Target, a DUF2190 domain-containing protein: MTTIIASTLQDVLFSGEDPLAPAHGRHLLAAAQVGDKVRLNKIYAGAKVHHARLVNGALGASTTVSLGYEYADGSGGDPVAFFNAQATNAAGANTSVAAPVVIPKDAYIVATIGGGAASGQIDSVLLYEPRGI

Starting design, an 81-residue minibinder: HSDRDDRERFRELVEYFKEELERIKEENPNPEAVDEVFEKYSEEWQEVFRESGLSIEENIKLILEFMDMYEEVLLELAKSS

In silico complex, binder last:
Amino acid sequence: MTTIIASTLQDVLFSGEDPLAPAHGRHLLAAAQVGDKVRLNKIYAGAKVHHARLVNGALGASTTVSLGYEYADGSGGDPVAFFNAQATNAAGANTSVAAPVVIPKDAYIVATIGGGAASGQIDSVLLYEPRGI
Amino acid sequence: HSDRDDRERFRELVEYFKEELERIKEENPNPEAVDEVFEKYSEEWQEVFRESGLSIEENIKLILEFMDMYEEVLLELAKSS
Repeated sequence: MTTIIASTLQDVLFSGEDPLAPAHGRHLLAAAQVGDKVRLNKIYAGAKVHHARLVNGALGASTTVSLGYEYADGSGGDPVAFFNAQATNAAGANTSVAAPVVIPKDAYIVATIGGGAASGQIDSVLLYEPRGI
Repeated sequence: HSDRDDRERFRELVEYFKEELERIKEENPNPEAVDEVFEKYSEEWQEVFRESGLSIEENIKLILEFMDMYEEVLLELAKSS
């Protein structure tokens, strides 16, 4: 298992006074292995995520991508909060049906590889309230 | 401002950026151009939303129209990568 740092992790996110903000994460997978994780964005404690989308290329036979969050302090999270093993063998775009999710601690938005080795593009797009609590 | 004026201002913003995305998709789809449009739209949208009297739910509905086009372009890029 390898933790991959997406270039979008360092993007400045809207916070504080903004009532609703977007977050876009992107990574080009290069033979990422089952169990590998991609840190796409950092979200601050108290954010309420209203909407999550996952866009993927054809990543390989039997591949899946889960999308969720893991707390930055290592204390847990829900790595399947938005998508649980979304099939990625074909290019696709999918919207999470999860209810709005409040993230109580600083967290990384994480994509987790399943099913097989994955190569190709993934994009995540979240809409969140920076102070959702 | 009235809610109708706020909706019209936001609608105009959405239409402008949807046209930009369609042009990029038809002429030269590339990640940098798409990201630039997304970033610029996000900044201008935040200003409009902050000034508006619209509810967060109404703003989400309006944003999703732009997001649908954005997703379509991201999918085209993903298919070609």

The site combines a strand surface of the target (including P22, H24, R53, V55, V125 and L127) with adjoining loops, notably F14 and D18 to L20. The binder covers it with helices 2 and 3. Binder W45, I60, I63 and M67 meet the nonpolar patch around target L20 and L127, while binder D35 forms a salt bridge with target R26, R50 with target D18, and D68 and E71 with target R53. All structures and binding effects described here are inferred by computation, not observed in experiments.

## Candidate 1: K79G

With K79G, computed binding goes down sharply. Binder K79, late in helix 3, lies against target A91, whereas glycine makes no lasting contact. Glycine also forms helices poorly, which may add to the cost. The starting design remains the working design.

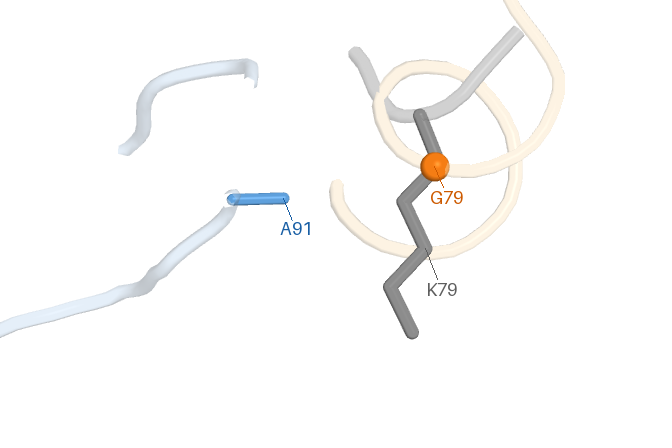
K79G beside target A91, with the old side chain in gray, the new one in orange and target residues in blue. Only one of the repeated predictions is pictured each time, with dashes for its possible hydrogen bonds; the text goes by what most predictions agree on, which may be fewer bonds.

## Candidate 2: Q46F and E71L

Together, Q46F and E71L are strongly disfavored by the calculation. In helix 2, binder Q46 touches target F14 and D18 and hydrogen-bonds to the L20 backbone; in helix 3, binder E71 pairs with target R53. Neither replacement can make these polar interactions, but the complex cannot be modelled reliably and the blame cannot be divided. Both are dropped.

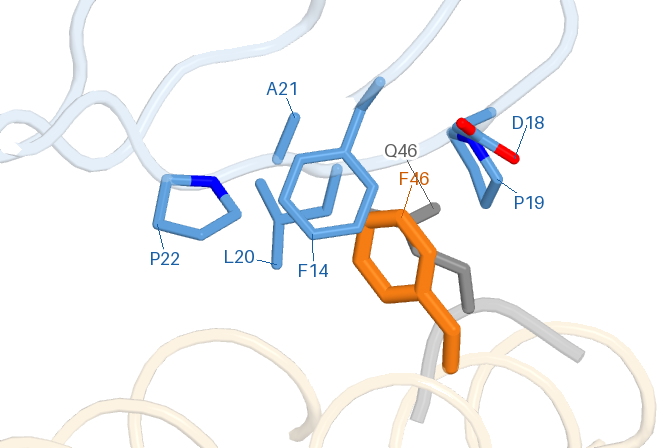
Q46F with target F14 and D18 to P22.

## Candidate 3: I56L

Predicted affinity is essentially unchanged by I56L. At this helix 3 position, leucine meets target L20 and E129 just as isoleucine does, although binder W45 loses touch with target A21. Either isomer seems to fit, and I56 stays.

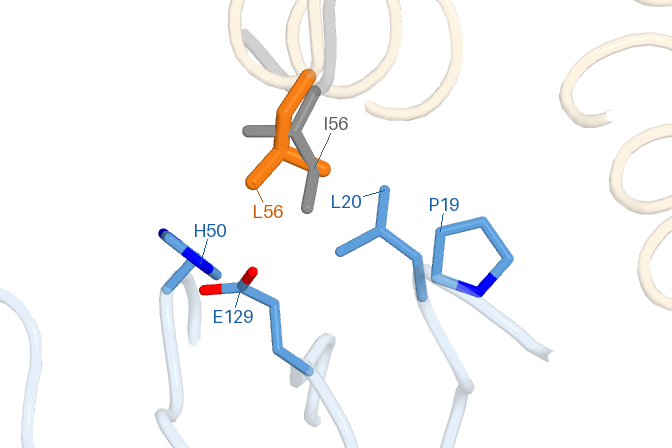
I56L with target P19, L20, H50 and E129.

## Candidate 4: Q46Y

The Q46Y variant is predicted to bind worse. Tyrosine still touches target F14 and D18, but hydrogen-bonds to D18 instead of the L20 backbone. Binder M67 gains target R53, while W45 loses target L20 and A21, and F38 loses target H24. The bulky ring may unseat helix 2, and glutamine is retained.

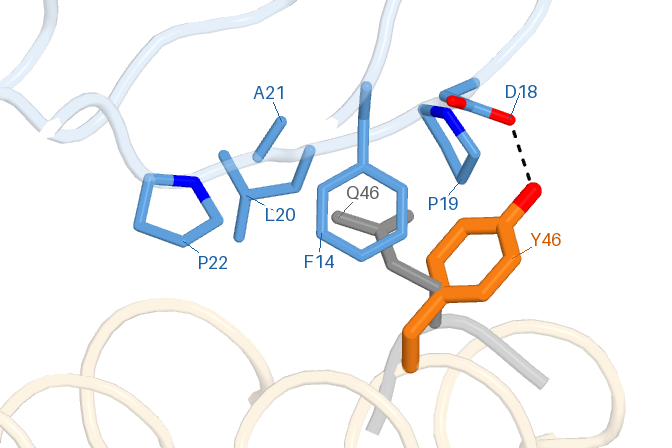
Q46Y with target F14 and D18 to P22.

## Candidate 5: L75M

Predicted affinity falls with L75M. Binder L75 in helix 3 spans target V55, A91 and G92; methionine keeps G92 and reaches A93 but gives up V55 and A91. Binder W45 again loses target A21. An unbranched chain probably fills this spot less well, and the mutation is not kept.

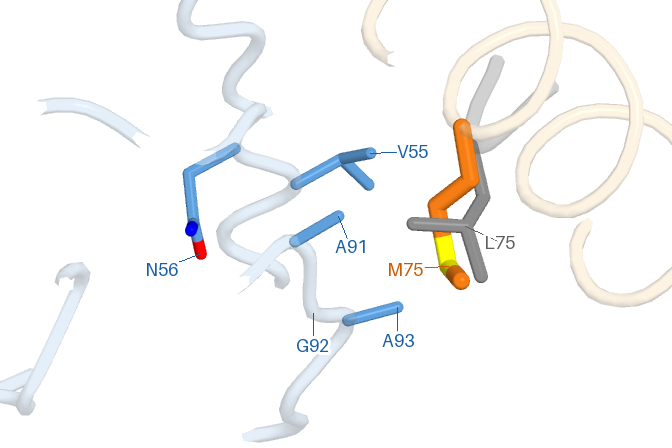
L75M with target V55, N56, A91, G92 and A93.

## Candidate 6: M67K

M67K is predicted to be severely damaging. Binder M67, midway along helix 3, rests on target V125 and L127. No reliable arrangement emerges for the lysine variant, but burying a positive charge on this nonpolar surface, near target R53, is a likely problem. Methionine stays.

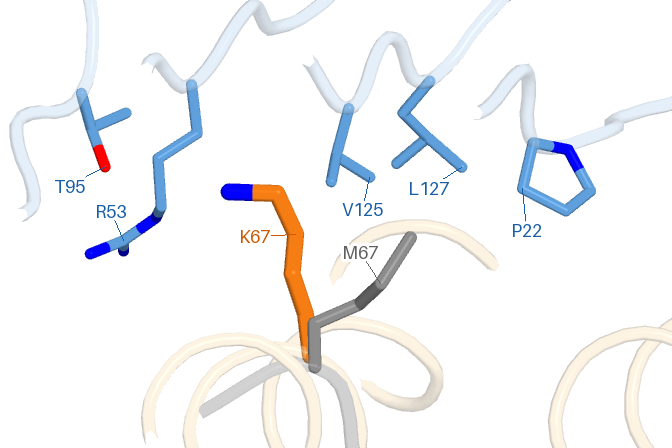
M67K with target P22, R53, T95, V125 and L127.

## Candidate 7: M67W and L74M

Computed binding goes down when M67W is combined with L74M. Tryptophan keeps target V125 and L127 and adds L126 and R53, including a backbone hydrogen bond with R53. Methionine at binder position 74, further along helix 3, meets target V55 and D123 as leucine does. These contacts do not explain the decline, and neither mutation is adopted.

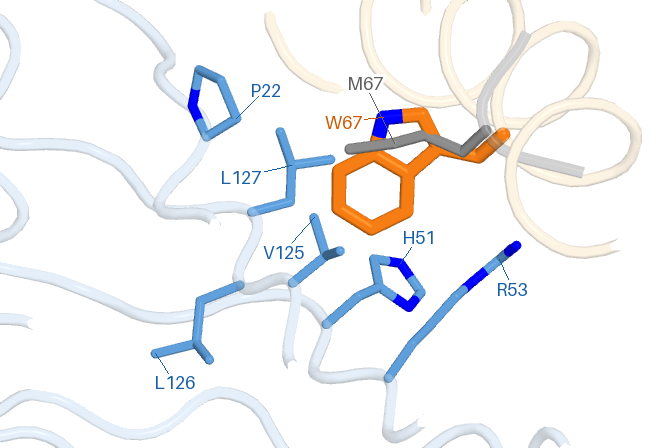
M67W with target P22, H51, R53, V125, L126 and L127.

## Candidate 8: F38Y and L74W

A design carrying F38Y and L74W is predicted to bind far worse. Binder F38 in helix 2 normally covers target P22 and H24, and L74 sits on target V55 and D123. The variant's placement is uncertain. Both side chains grow, so crowding at either is plausible, and the pair is discarded.

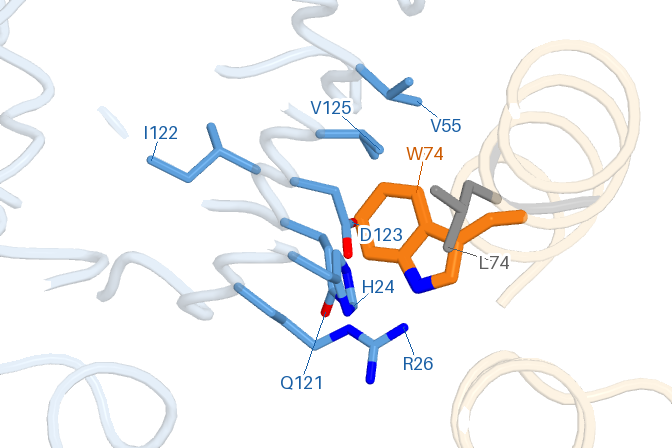
L74W, laid onto the earlier design's pose, with target H24, R26, V55, Q121, I122, D123 and V125.

## Candidate 9: E71F

E71F is predicted to be tolerated, with no clear gain. Phenylalanine gives up the salt bridge with target R53 but still lies along that residue and adds target V55 and V125. Nonpolar contact apparently offsets the lost charge pair, which suggests that an acid is dispensable here. The working design is unchanged.

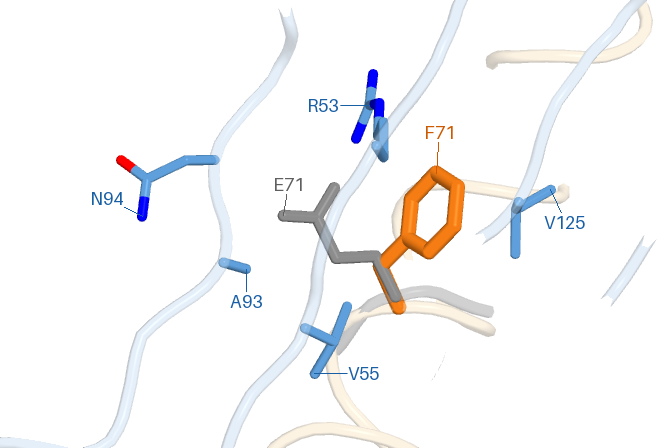
E71F with target R53, V55, A93, N94 and V125.

## Candidate 10: L75V

The calculation disfavors L75V. Like methionine, valine touches target G92 and A93 and loses V55 and A91. Since a longer and a shorter side chain give the same pattern, leucine's particular shape seems to matter, and it is retained.

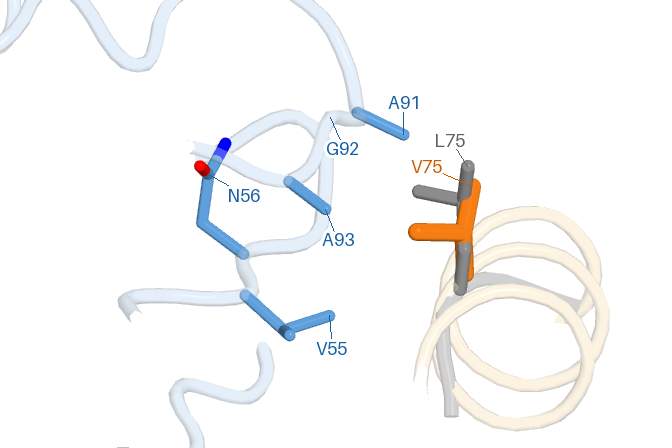
L75V with target V55, N56, A91, G92 and A93.

## Candidate 11: I56M

Computed binding holds about level with I56M. Methionine takes over isoleucine's contacts with target L20 and E129, so in this background the position appears indifferent among similarly sized nonpolar residues. The mutation is not carried forward.

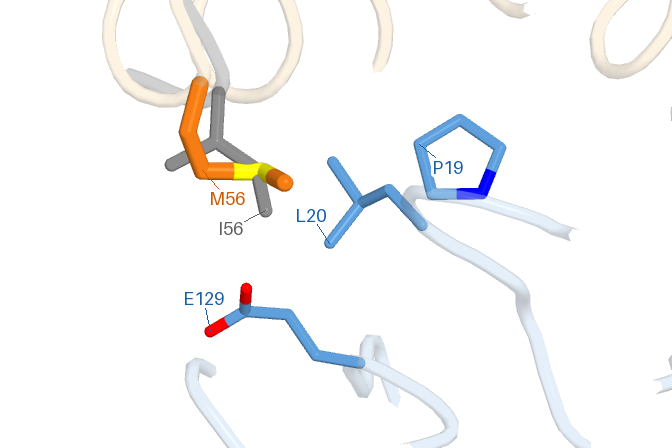
I56M with target P19, L20 and E129.

## Candidate 12: S42L and S81T

S42L with S81T lowers predicted affinity. In helix 2, leucine keeps serine's contact with target P22 and adds F14, and binder M67 gains target R53. At the binder's C-terminus, threonine only grazes target Q121, as serine does. The contacts offer no clear reason for the loss, and both serines remain.

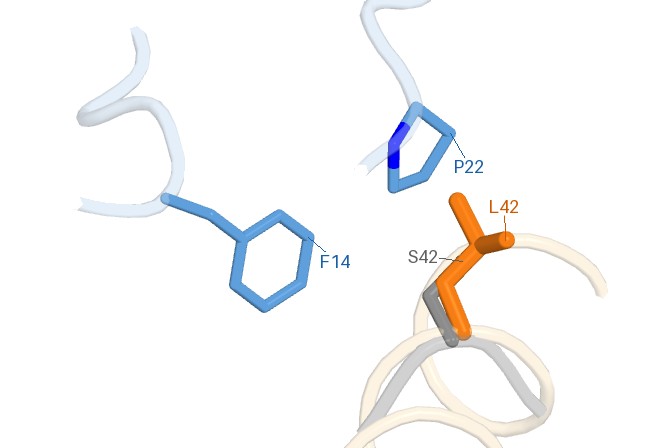
S42L with target F14 and P22.

## Candidate 13: L64A and E71Q

Predicted affinity rises greatly with L64A and E71Q. Binder L64 in helix 3 leans on target H51, whereas alanine merely brushes target R53. Glutamine replaces the salt bridge to R53 with a hydrogen bond, still lies along it, and adds target A93. Binder M67 gains target P22 and R53, while F38 loses target H24.

Less bulk at position 64 may let helix 3 settle more favorably, and glutamine may serve R53 without placing a second acid near binder D68. The two effects cannot be separated. This candidate becomes the working design.

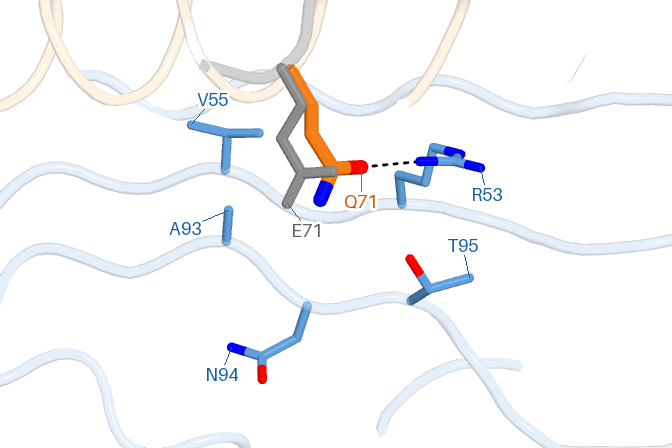
E71Q with target R53, V55, A93, N94 and T95.

## Candidate 14: F38Y, F49A and R50Q

The combination of F38Y, F49A and R50Q, all in helix 2, is predicted to bind worse than the new working design. Tyrosine only skims target P22 and V125, where phenylalanine sits firmly on P22. Alanine gives up the phenyl ring's hold on target L20 and scarcely reaches P19. Glutamine keeps arginine's contact with target P19 but loses the salt bridge to D18.

Binder Q46 also shifts toward target P22, losing D18 and its hydrogen bond to the L20 backbone. Weaker polar anchoring on this loop could explain the result, though no single mutation is isolated. The set is dropped.

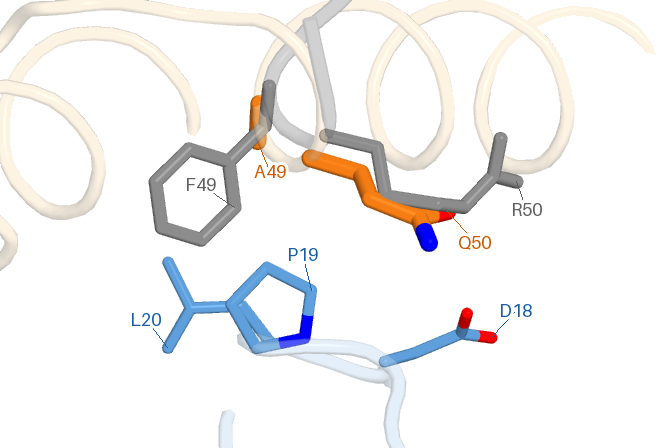
R50Q and F49A with target D18, P19 and L20.

## Candidate 15: I56M

Applied to the current working design, I56M is disfavored by the calculation. Isoleucine here touches only target E129; methionine adds P19 and L20, and binder S42 gains target F14. The contacts do not account for the decline, but the contrast with candidate 11 suggests a dependence on background. I56 stays.

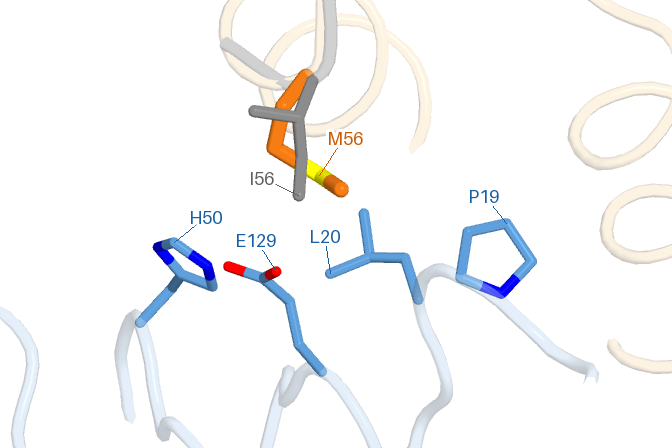
I56M with target P19, L20, H50 and E129.

## Candidate 16: F49A

On its own, F49A is predicted to be advantageous. The ring's contacts with target P19 and L20 shrink to a slight touch on P19, while binder W45 gains target L127. Removing bulk may let the tryptophan seat better. The loss in candidate 14 therefore probably involves F38Y, R50Q or their interplay with F49A. The alanine joins the working design.

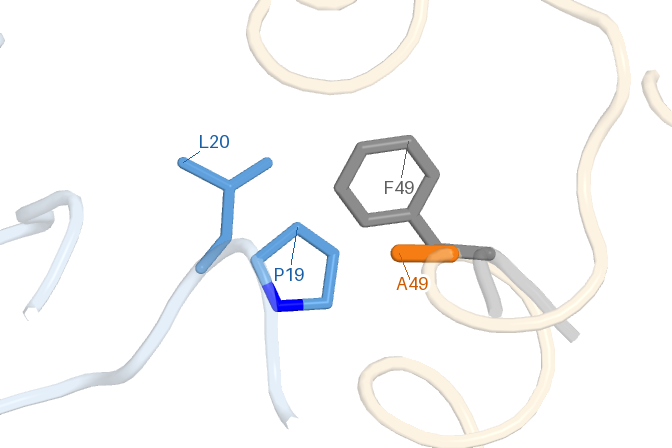
F49A with target P19 and L20.

## Candidate 17: P31N, I56M and A78I

Computed binding goes up with P31N, I56M and A78I. In helix 2, binder P31 hardly reaches target R26 and Q121, whereas asparagine rests against R26 and hydrogen-bonds to Q121. Methionine matches isoleucine's contacts with target L20 and E129. In helix 3, binder A78 only brushes target N56 and G57, while isoleucine engages target V55, N56 and Q121.

The new contacts at positions 31 and 78 are the likelier source of the gain, since I56M alone is neutral or unfavorable in earlier backgrounds, but none is isolated here. All three are kept.

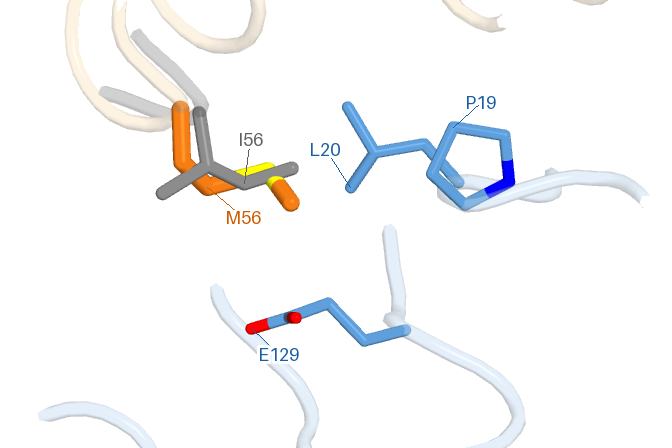
I56M with target P19, L20 and E129.

## Final design and site requirements

The best design overall is candidate 17, which carries P31N, F49A, I56M, L64A, E71Q and A78I. Its interface is modelled with confidence, and it is predicted to bind far better than the starting design.

Final sequence: HSDRDDRERFRELVEYFKEELERIKEENPNNEAVDEVFEKYSEEWQEVARESGLSMEENIKLIAEFMDMYQEVLLELIKSS

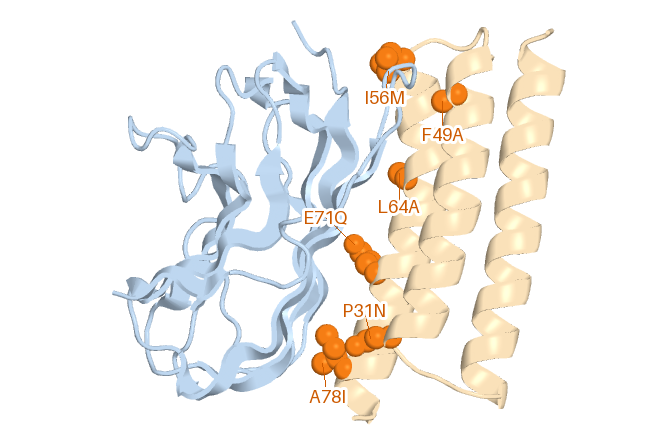
The whole final complex, with the target in pale blue, the binder in pale orange and side chains that differ from the start as orange spheres.

The predictions favor a nonpolar center, with binder F38, W45, I60, I63 and M67 covering target L20, P22 and L127. Further along helix 3, they favor leucine at 75, against target V55, A91 and G92, and lysine over glycine at 79. Around this center, binder Q46 hydrogen-bonds to the target L20 backbone, Y70 to target H24 and Q71 to target R53, while binder D35, R50 and D68 pair with target R26, D18 and R53, respectively. Of these residues, D35, W45, I60, I63, D68 and Y70 are never varied, so their roles rest on the modelled structure alone.

The calculations also favor alanine at binder position 49 and, within combinations, alanine at 64, glutamine at 71, asparagine at 31 and isoleucine at 78. Position 56 takes a medium-sized nonpolar residue, with preferences that depend on background. The predictions argue against lysine at 67, aromatic rings at 46, methionine or valine at 75 and glycine at 79, and less directly against enlarging positions 38, 42, 67 or 74 or removing the arginine at 50. On this surface, they favor a side chain that fits over one that simply touches more of the target.